# Fitting an antibody to the strands and loops of a DUF1488 protein

How do you grip a surface where oily side chains sit among acids and amides? On this bacterial DUF1488 domain-containing protein, a binder has to cover aromatic rings without stranding their polar neighbours away from water.

Target sequence: MNQAIIFTDREEWDPIRHGVVCMAQVNGFQIYCCVAAQTLSDRYGSAAEPEQYIALFRQHRWDLEDELEQAILDEAFEDDGWVVI

Starting antibody Fv: VH: QITLKESGPTLVKPTQTLTLTCTFSGFSLALYPTLVSWIRQPPGKALEWLASIDYYFPGDNNPSLKSRLTVTKDTSKNQVVLTMTNMDPVDTATYYCARANVFAFRGLALDIWGQGTLVTVSS VL: DIQMTQSPSSLSTSVGDRVTITCRASQDISNALAWYQQKPGKAPKLLIYAADNLESGVASRFSGSGSGTDFTFTISSLQPEDVATYFCQQSFGGTMTFGQGTKLEIK

All structures and binding effects here are computed, not measured. Binder residues are marked VH or VL, and unmarked residues belong to the target. Numbering runs sequentially along each chain.

## CDR-H3 and CDR-H1

Q: VH Phe103 rests against the target's Asp80, and VH Phe105 against Phe77. Does VH F103D/F105L affect binding?

A: It doesn't appear to in the prediction, so the starting design remains the current lead. VH Asp103 only grazes the target and VH Leu105 makes no lasting contact, suggesting that neither ring is essential here.

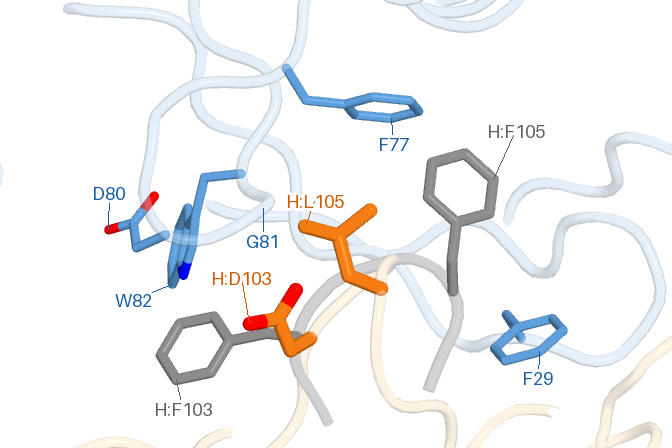
VH F103D/F105L near Phe77 and Asp80, with old side chains gray, new ones orange and target residues blue. Here and below, any dashes link polar atoms that lie close in one sampled model; only those that persist from model to model count as bonds in the text.

Q: VH Leu35 just reaches Gln30. Does VH L35Q weaken the interaction?

A: No, the predicted interaction tightens, and this variant becomes the current lead. VH Gln35 also only skims Gln30, while VH Leu108 loses its packing there, so the contacts don't explain the gain.

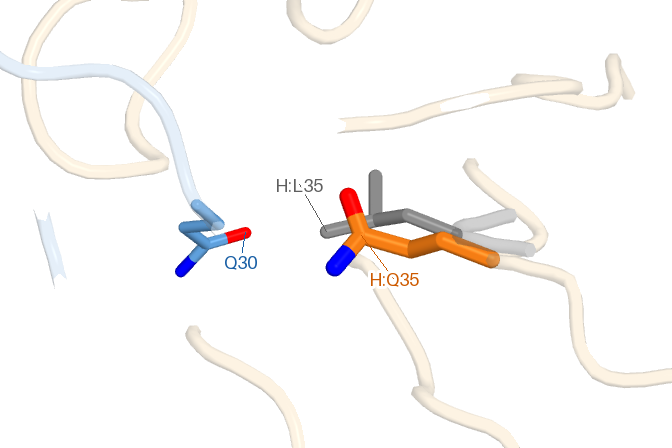
VH L35Q beside the target's Gln30.

Q: VH Leu31 brushes Ile16. How would you describe the impact of VH L31V?

A: Negligible, the model suggests, and it is not kept. Valine brushes Ile16 too, as might suit a peripheral position.

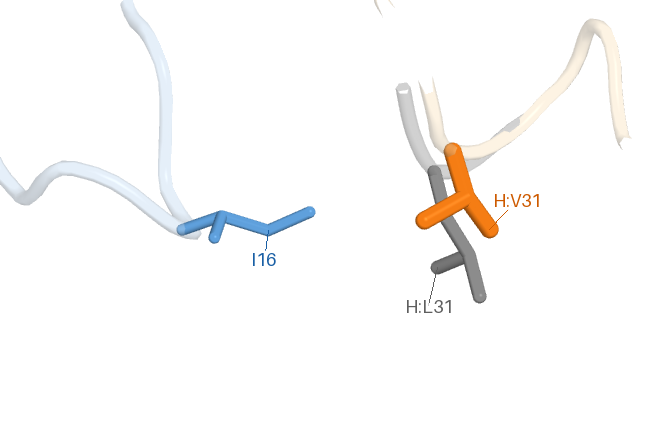
VH L31V beside the target's Ile16.

## The CDR-L3 and CDR-H2 surfaces

Q: VL Phe92 lies on Asn27 and Gly28, and VL Gly93 shares a backbone hydrogen bond with Gly28. Does VL F92Q/G93N affect binding?

A: It seems to: predicted binding weakens sharply, and the pair is dropped. The antibody can no longer be placed reliably. Losing the ring or the flexible glycine could be responsible.

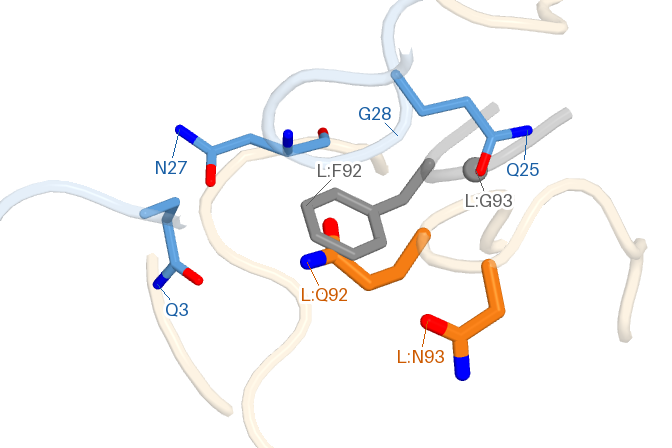
VL F92Q/G93N with Gln25, Asn27 and Gly28.

Q: VH Phe57 spans Arg10 through Glu12 and Val21 through Met23. Does VH F57K weaken the interaction?

A: Yes, greatly in the model, so phenylalanine stays. No dependable binding geometry emerges. Despite the nearby glutamates, a flexible, charged chain probably cannot replace the ring's broad packing surface.

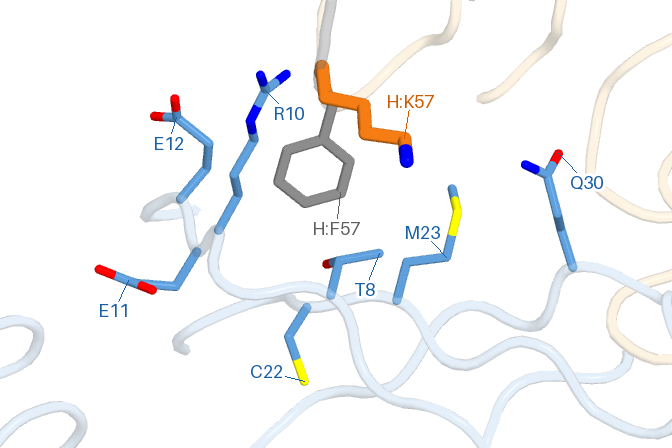
VH F57K laid onto the earlier design's pose, near Arg10, Glu11, Glu12 and Met23.

## Around Asp80 and the Asn27–Gly28 loop

Q: In the current lead, VH Phe103 touches Tyr32, while VL Met96 has no regular target partner. What is the impact of VH F103G with VL M96L?

A: Negative, by prediction, and both are discarded. VH Gly103 merely skims Gln30, Ile31 and Asp80, and VL Leu96 remains unengaged. Glycine may loosen CDR-H3, or leucine may disturb the antibody's own packing.

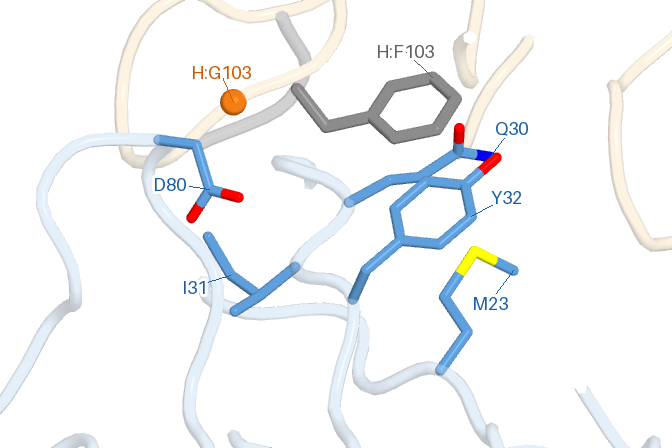
VH F103G with Gln30, Ile31, Tyr32 and Asp80.

Q: VL Phe92 covers Asn27 and Gly28. Does VL F92L alone affect binding?

A: It seems to: computed binding weakens, and the variant is set aside. Its placement on the target is uncertain. Leucine is still oily, so the flat shape of the ring probably matters.

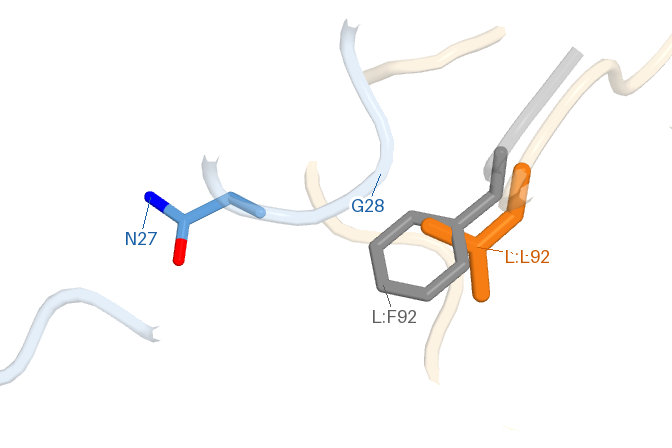
VL F92L at Asn27 and Gly28.

Q: VL Asn31 leans on Phe29, next to where VL Phe92 meets Asn27 and Gly28. Does VL N31R/F92Y weaken the interaction?

A: No, the modelled interaction tightens greatly, making this the current lead. Both positions keep their partners, and hydrogen bonds appear from VH Gln35 to Gln30 and from the VL Gly93 backbone to Gln25. The pair may seat the antibody better, though neither substitution can be credited alone.

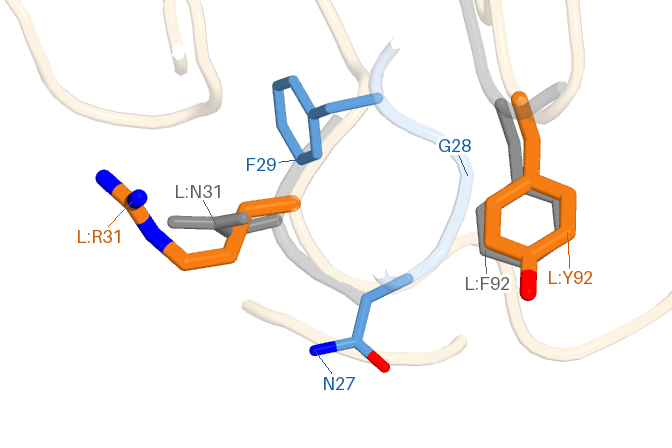
VL N31R/F92Y with Asn27, Gly28 and Phe29.

Q: VH Phe103 now sits against Asp80, and VH Gly107 hardly reaches Phe29. How would you describe the impact of VH F103S/G107T?

A: Strongly negative, by prediction, so the current lead stands. VH Ser103 loses steady contact, VH Thr107 presses on Phe29, and the antibody shifts. VL Arg31 leaves Phe29, VH Val102 leaves Tyr32, and the VH Gln35 bond to Gln30 breaks. Since an earlier variant tolerates losing VH Phe103, crowding by threonine is a plausible but unproven cause.

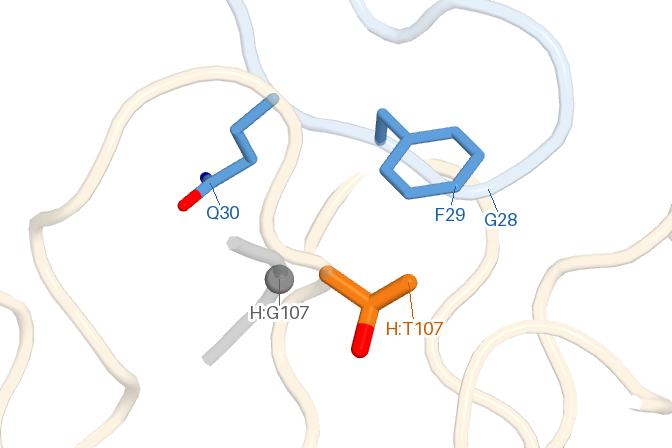
VH G107T with Gly28, Phe29 and Gln30.

Q: VL Ala32 touches Phe29. Does VL A32V affect binding?

A: It seems to: predicted binding improves, and valine joins the current lead. It reaches Gly28 as well as Phe29, perhaps filling spare room beside the loop.

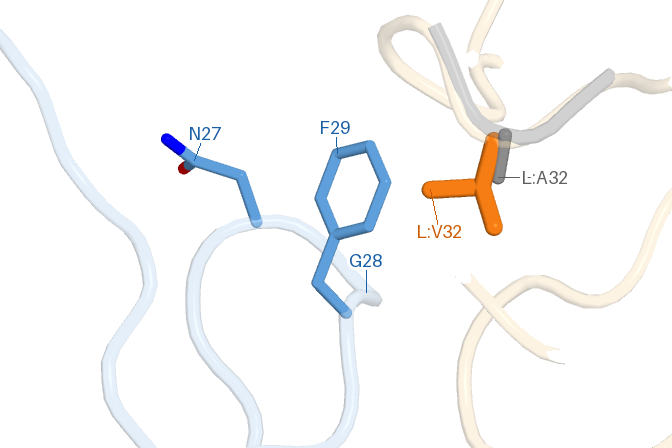
VL A32V with Asn27, Gly28 and Phe29.

## The Trp82 patch and the Gly28 edge

Q: VH Tyr56 nestles among Glu12, Asp14, Val21, Tyr32 and Trp82, hydrogen bonding to Asp14. VL Tyr92 covers Asn27 and Gly28. Does VH Y56H with VL Y92D weaken the interaction?

A: Yes, the computed loss is large, and neither is kept. VH His56 loses Glu12 and the Asp14 bond, while VL Asp92 scarcely meets its loop. Reduced packing at either site could contribute.

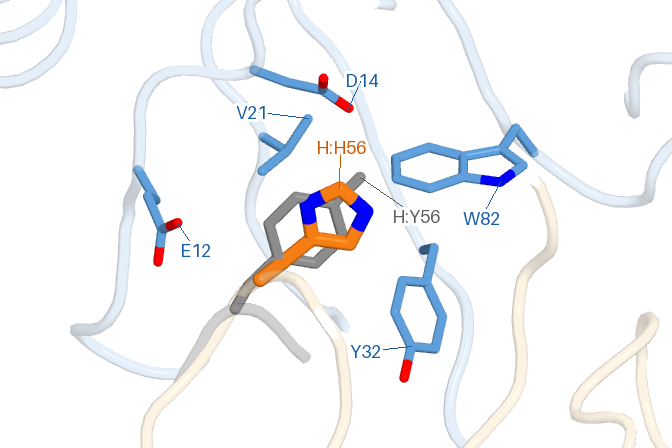
VH Y56H among Glu12, Asp14, Val21, Tyr32 and Trp82.

Q: VL Val32 fits against Gly28 and Phe29. What is the impact of VL V32N?

A: Most likely negligible, according to the model, so valine stays. Asparagine keeps both contacts and adds a hydrogen bond to the Asn27 backbone, which may only repay the cost of stripping water from its amide.

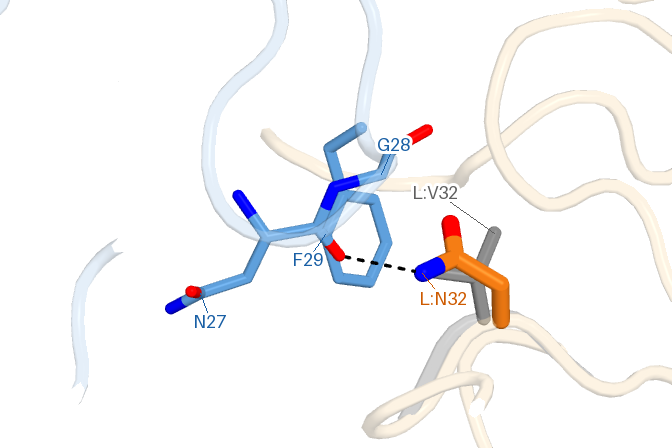
VL V32N with Asn27, Gly28 and Phe29.

Q: VH Tyr56 sets its ring in the Trp82 patch and hydrogen bonds to Asp14. Does VH Y56F affect binding?

A: It doesn't appear to in the model, and tyrosine is retained. Phenylalanine loses the bond but keeps every packing partner, suggesting that the ring matters more than the hydroxyl.

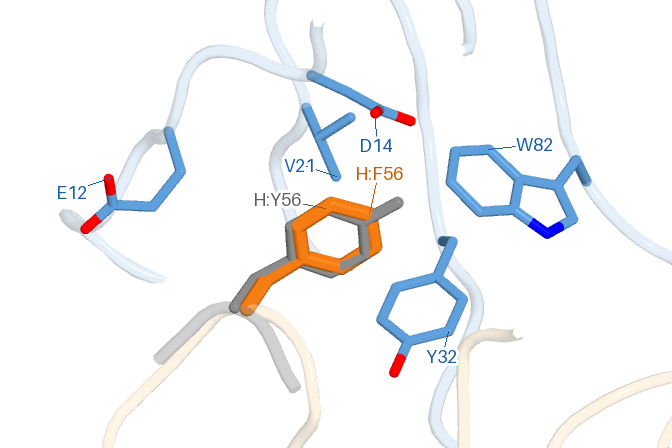
VH Y56F among Glu12, Asp14, Val21, Tyr32 and Trp82.

## Around Phe29 and the glutamines

Q: VH Pro33 rests on Tyr32, and VH Phe105 now contacts Val26, Phe29, Ile31 and Phe77. Does VH P33G/F105R weaken the interaction?

A: No, predicted binding is essentially unaffected, and the current lead is unchanged. VH Gly33 only grazes Tyr32 and Trp82, and VH Arg105 keeps just Phe29. New contacts may compensate, including VH Tyr32 against Asp80 and a hydrogen bond from VH Gln35 to the target's Tyr32.

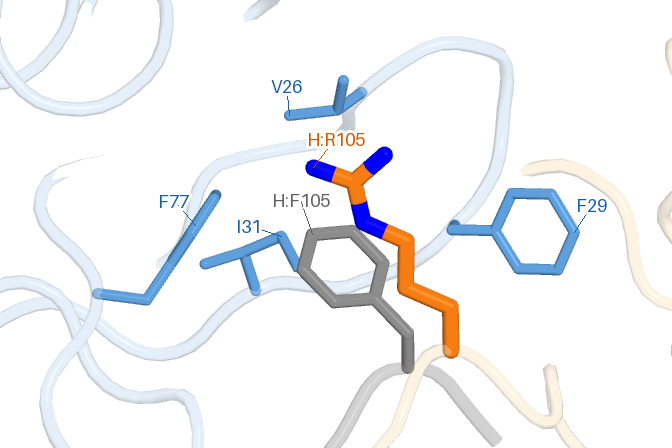
VH F105R with Val26, Phe29, Ile31 and Phe77.

Q: VH Gly107 skims Phe29, while the VL Gly93 backbone bonds to Gln25 and Gly28. How would you describe the impact of VH G107S with VL G93Y?

A: Negative, the prediction says, so both glycines stay. VH Ser107 meets Phe29 and bonds to the Gln30 backbone. VL Tyr93 lies against Ile6, Gln25, Asn27 and Gly28 and keeps the Gly28 bond. However, the Gln25 bond disappears and VL Tyr92 loses Asn27, so either added side chain may disturb a better arrangement.

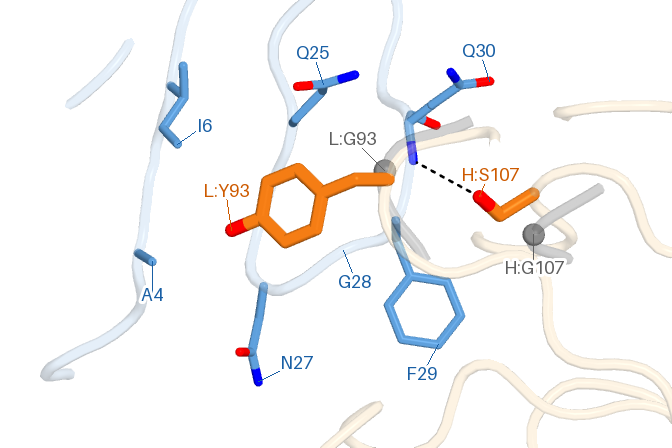
VH G107S and VL G93Y with Ile6, Gln25 and Asn27 through Gln30.

Q: VL Gly94 lightly touches Gln30. Does VL G94N affect binding?

A: Apparently not: computed binding is about the same, and it is not adopted. Asparagine only brushes Gln25 and Gln30. The VL Gly93 backbone switches its bond from Gln25 to Gln30, possibly an even trade.

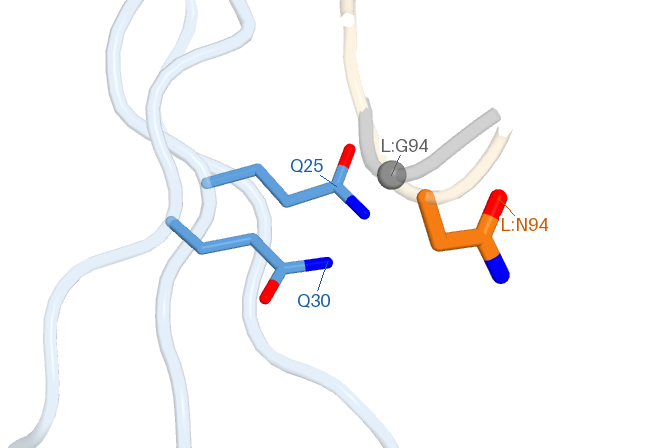
VL G94N near Gln25 and Gln30.

## The whole interface

The best design carries VH L35Q and VL N31R/A32V/F92Y. It is predicted to bind far better than the start, with a confidently modelled interface.

Final sequence: VH: QITLKESGPTLVKPTQTLTLTCTFSGFSLALYPTQVSWIRQPPGKALEWLASIDYYFPGDNNPSLKSRLTVTKDTSKNQVVLTMTNMDPVDTATYYCARANVFAFRGLALDIWGQGTLVTVSS VL: DIQMTQSPSSLSTSVGDRVTITCRASQDISRVLAWYQQKPGKAPKLLIYAADNLESGVASRFSGSGSGTDFTFTISSLQPEDVATYFCQQSYGGTMTFGQGTKLEIK

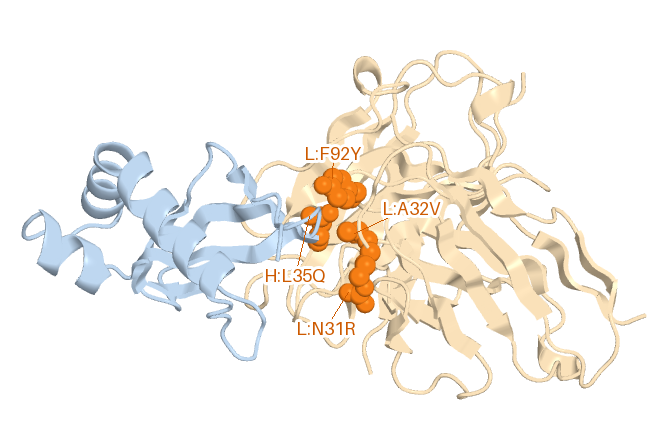
The final complex, with the target pale blue, the binder pale orange and side chains that differ from the start as orange spheres.

The predictions favor aromatic rings in two regions. In CDR-H2, VH Phe57 covers the surface around Arg10 and Met23, while tyrosine or phenylalanine at VH 56 fits against Val21, Tyr32 and Trp82. In CDR-L3, a ring at VL 92 lies over Asn27 and Gly28, and fares best as tyrosine paired with VL Arg31 on Phe29. They also favor valine or asparagine at VL 32, and glutamine at VH 35 near Gln30.

The substitutions to avoid, on these predictions, are lysine at VH 57 and non-aromatic residues at VL 92. Glycine looks safest at VH 107 and VL 93, and glycine or serine looks risky at VH 103, although that evidence comes only from paired substitutions. VH 31, VH 105 and VL 94 appear more forgiving. Extra contacts or hydrogen bonds alone do not guarantee better predicted binding, so the priority is to keep the CDR-H2 and CDR-L3 rings seated.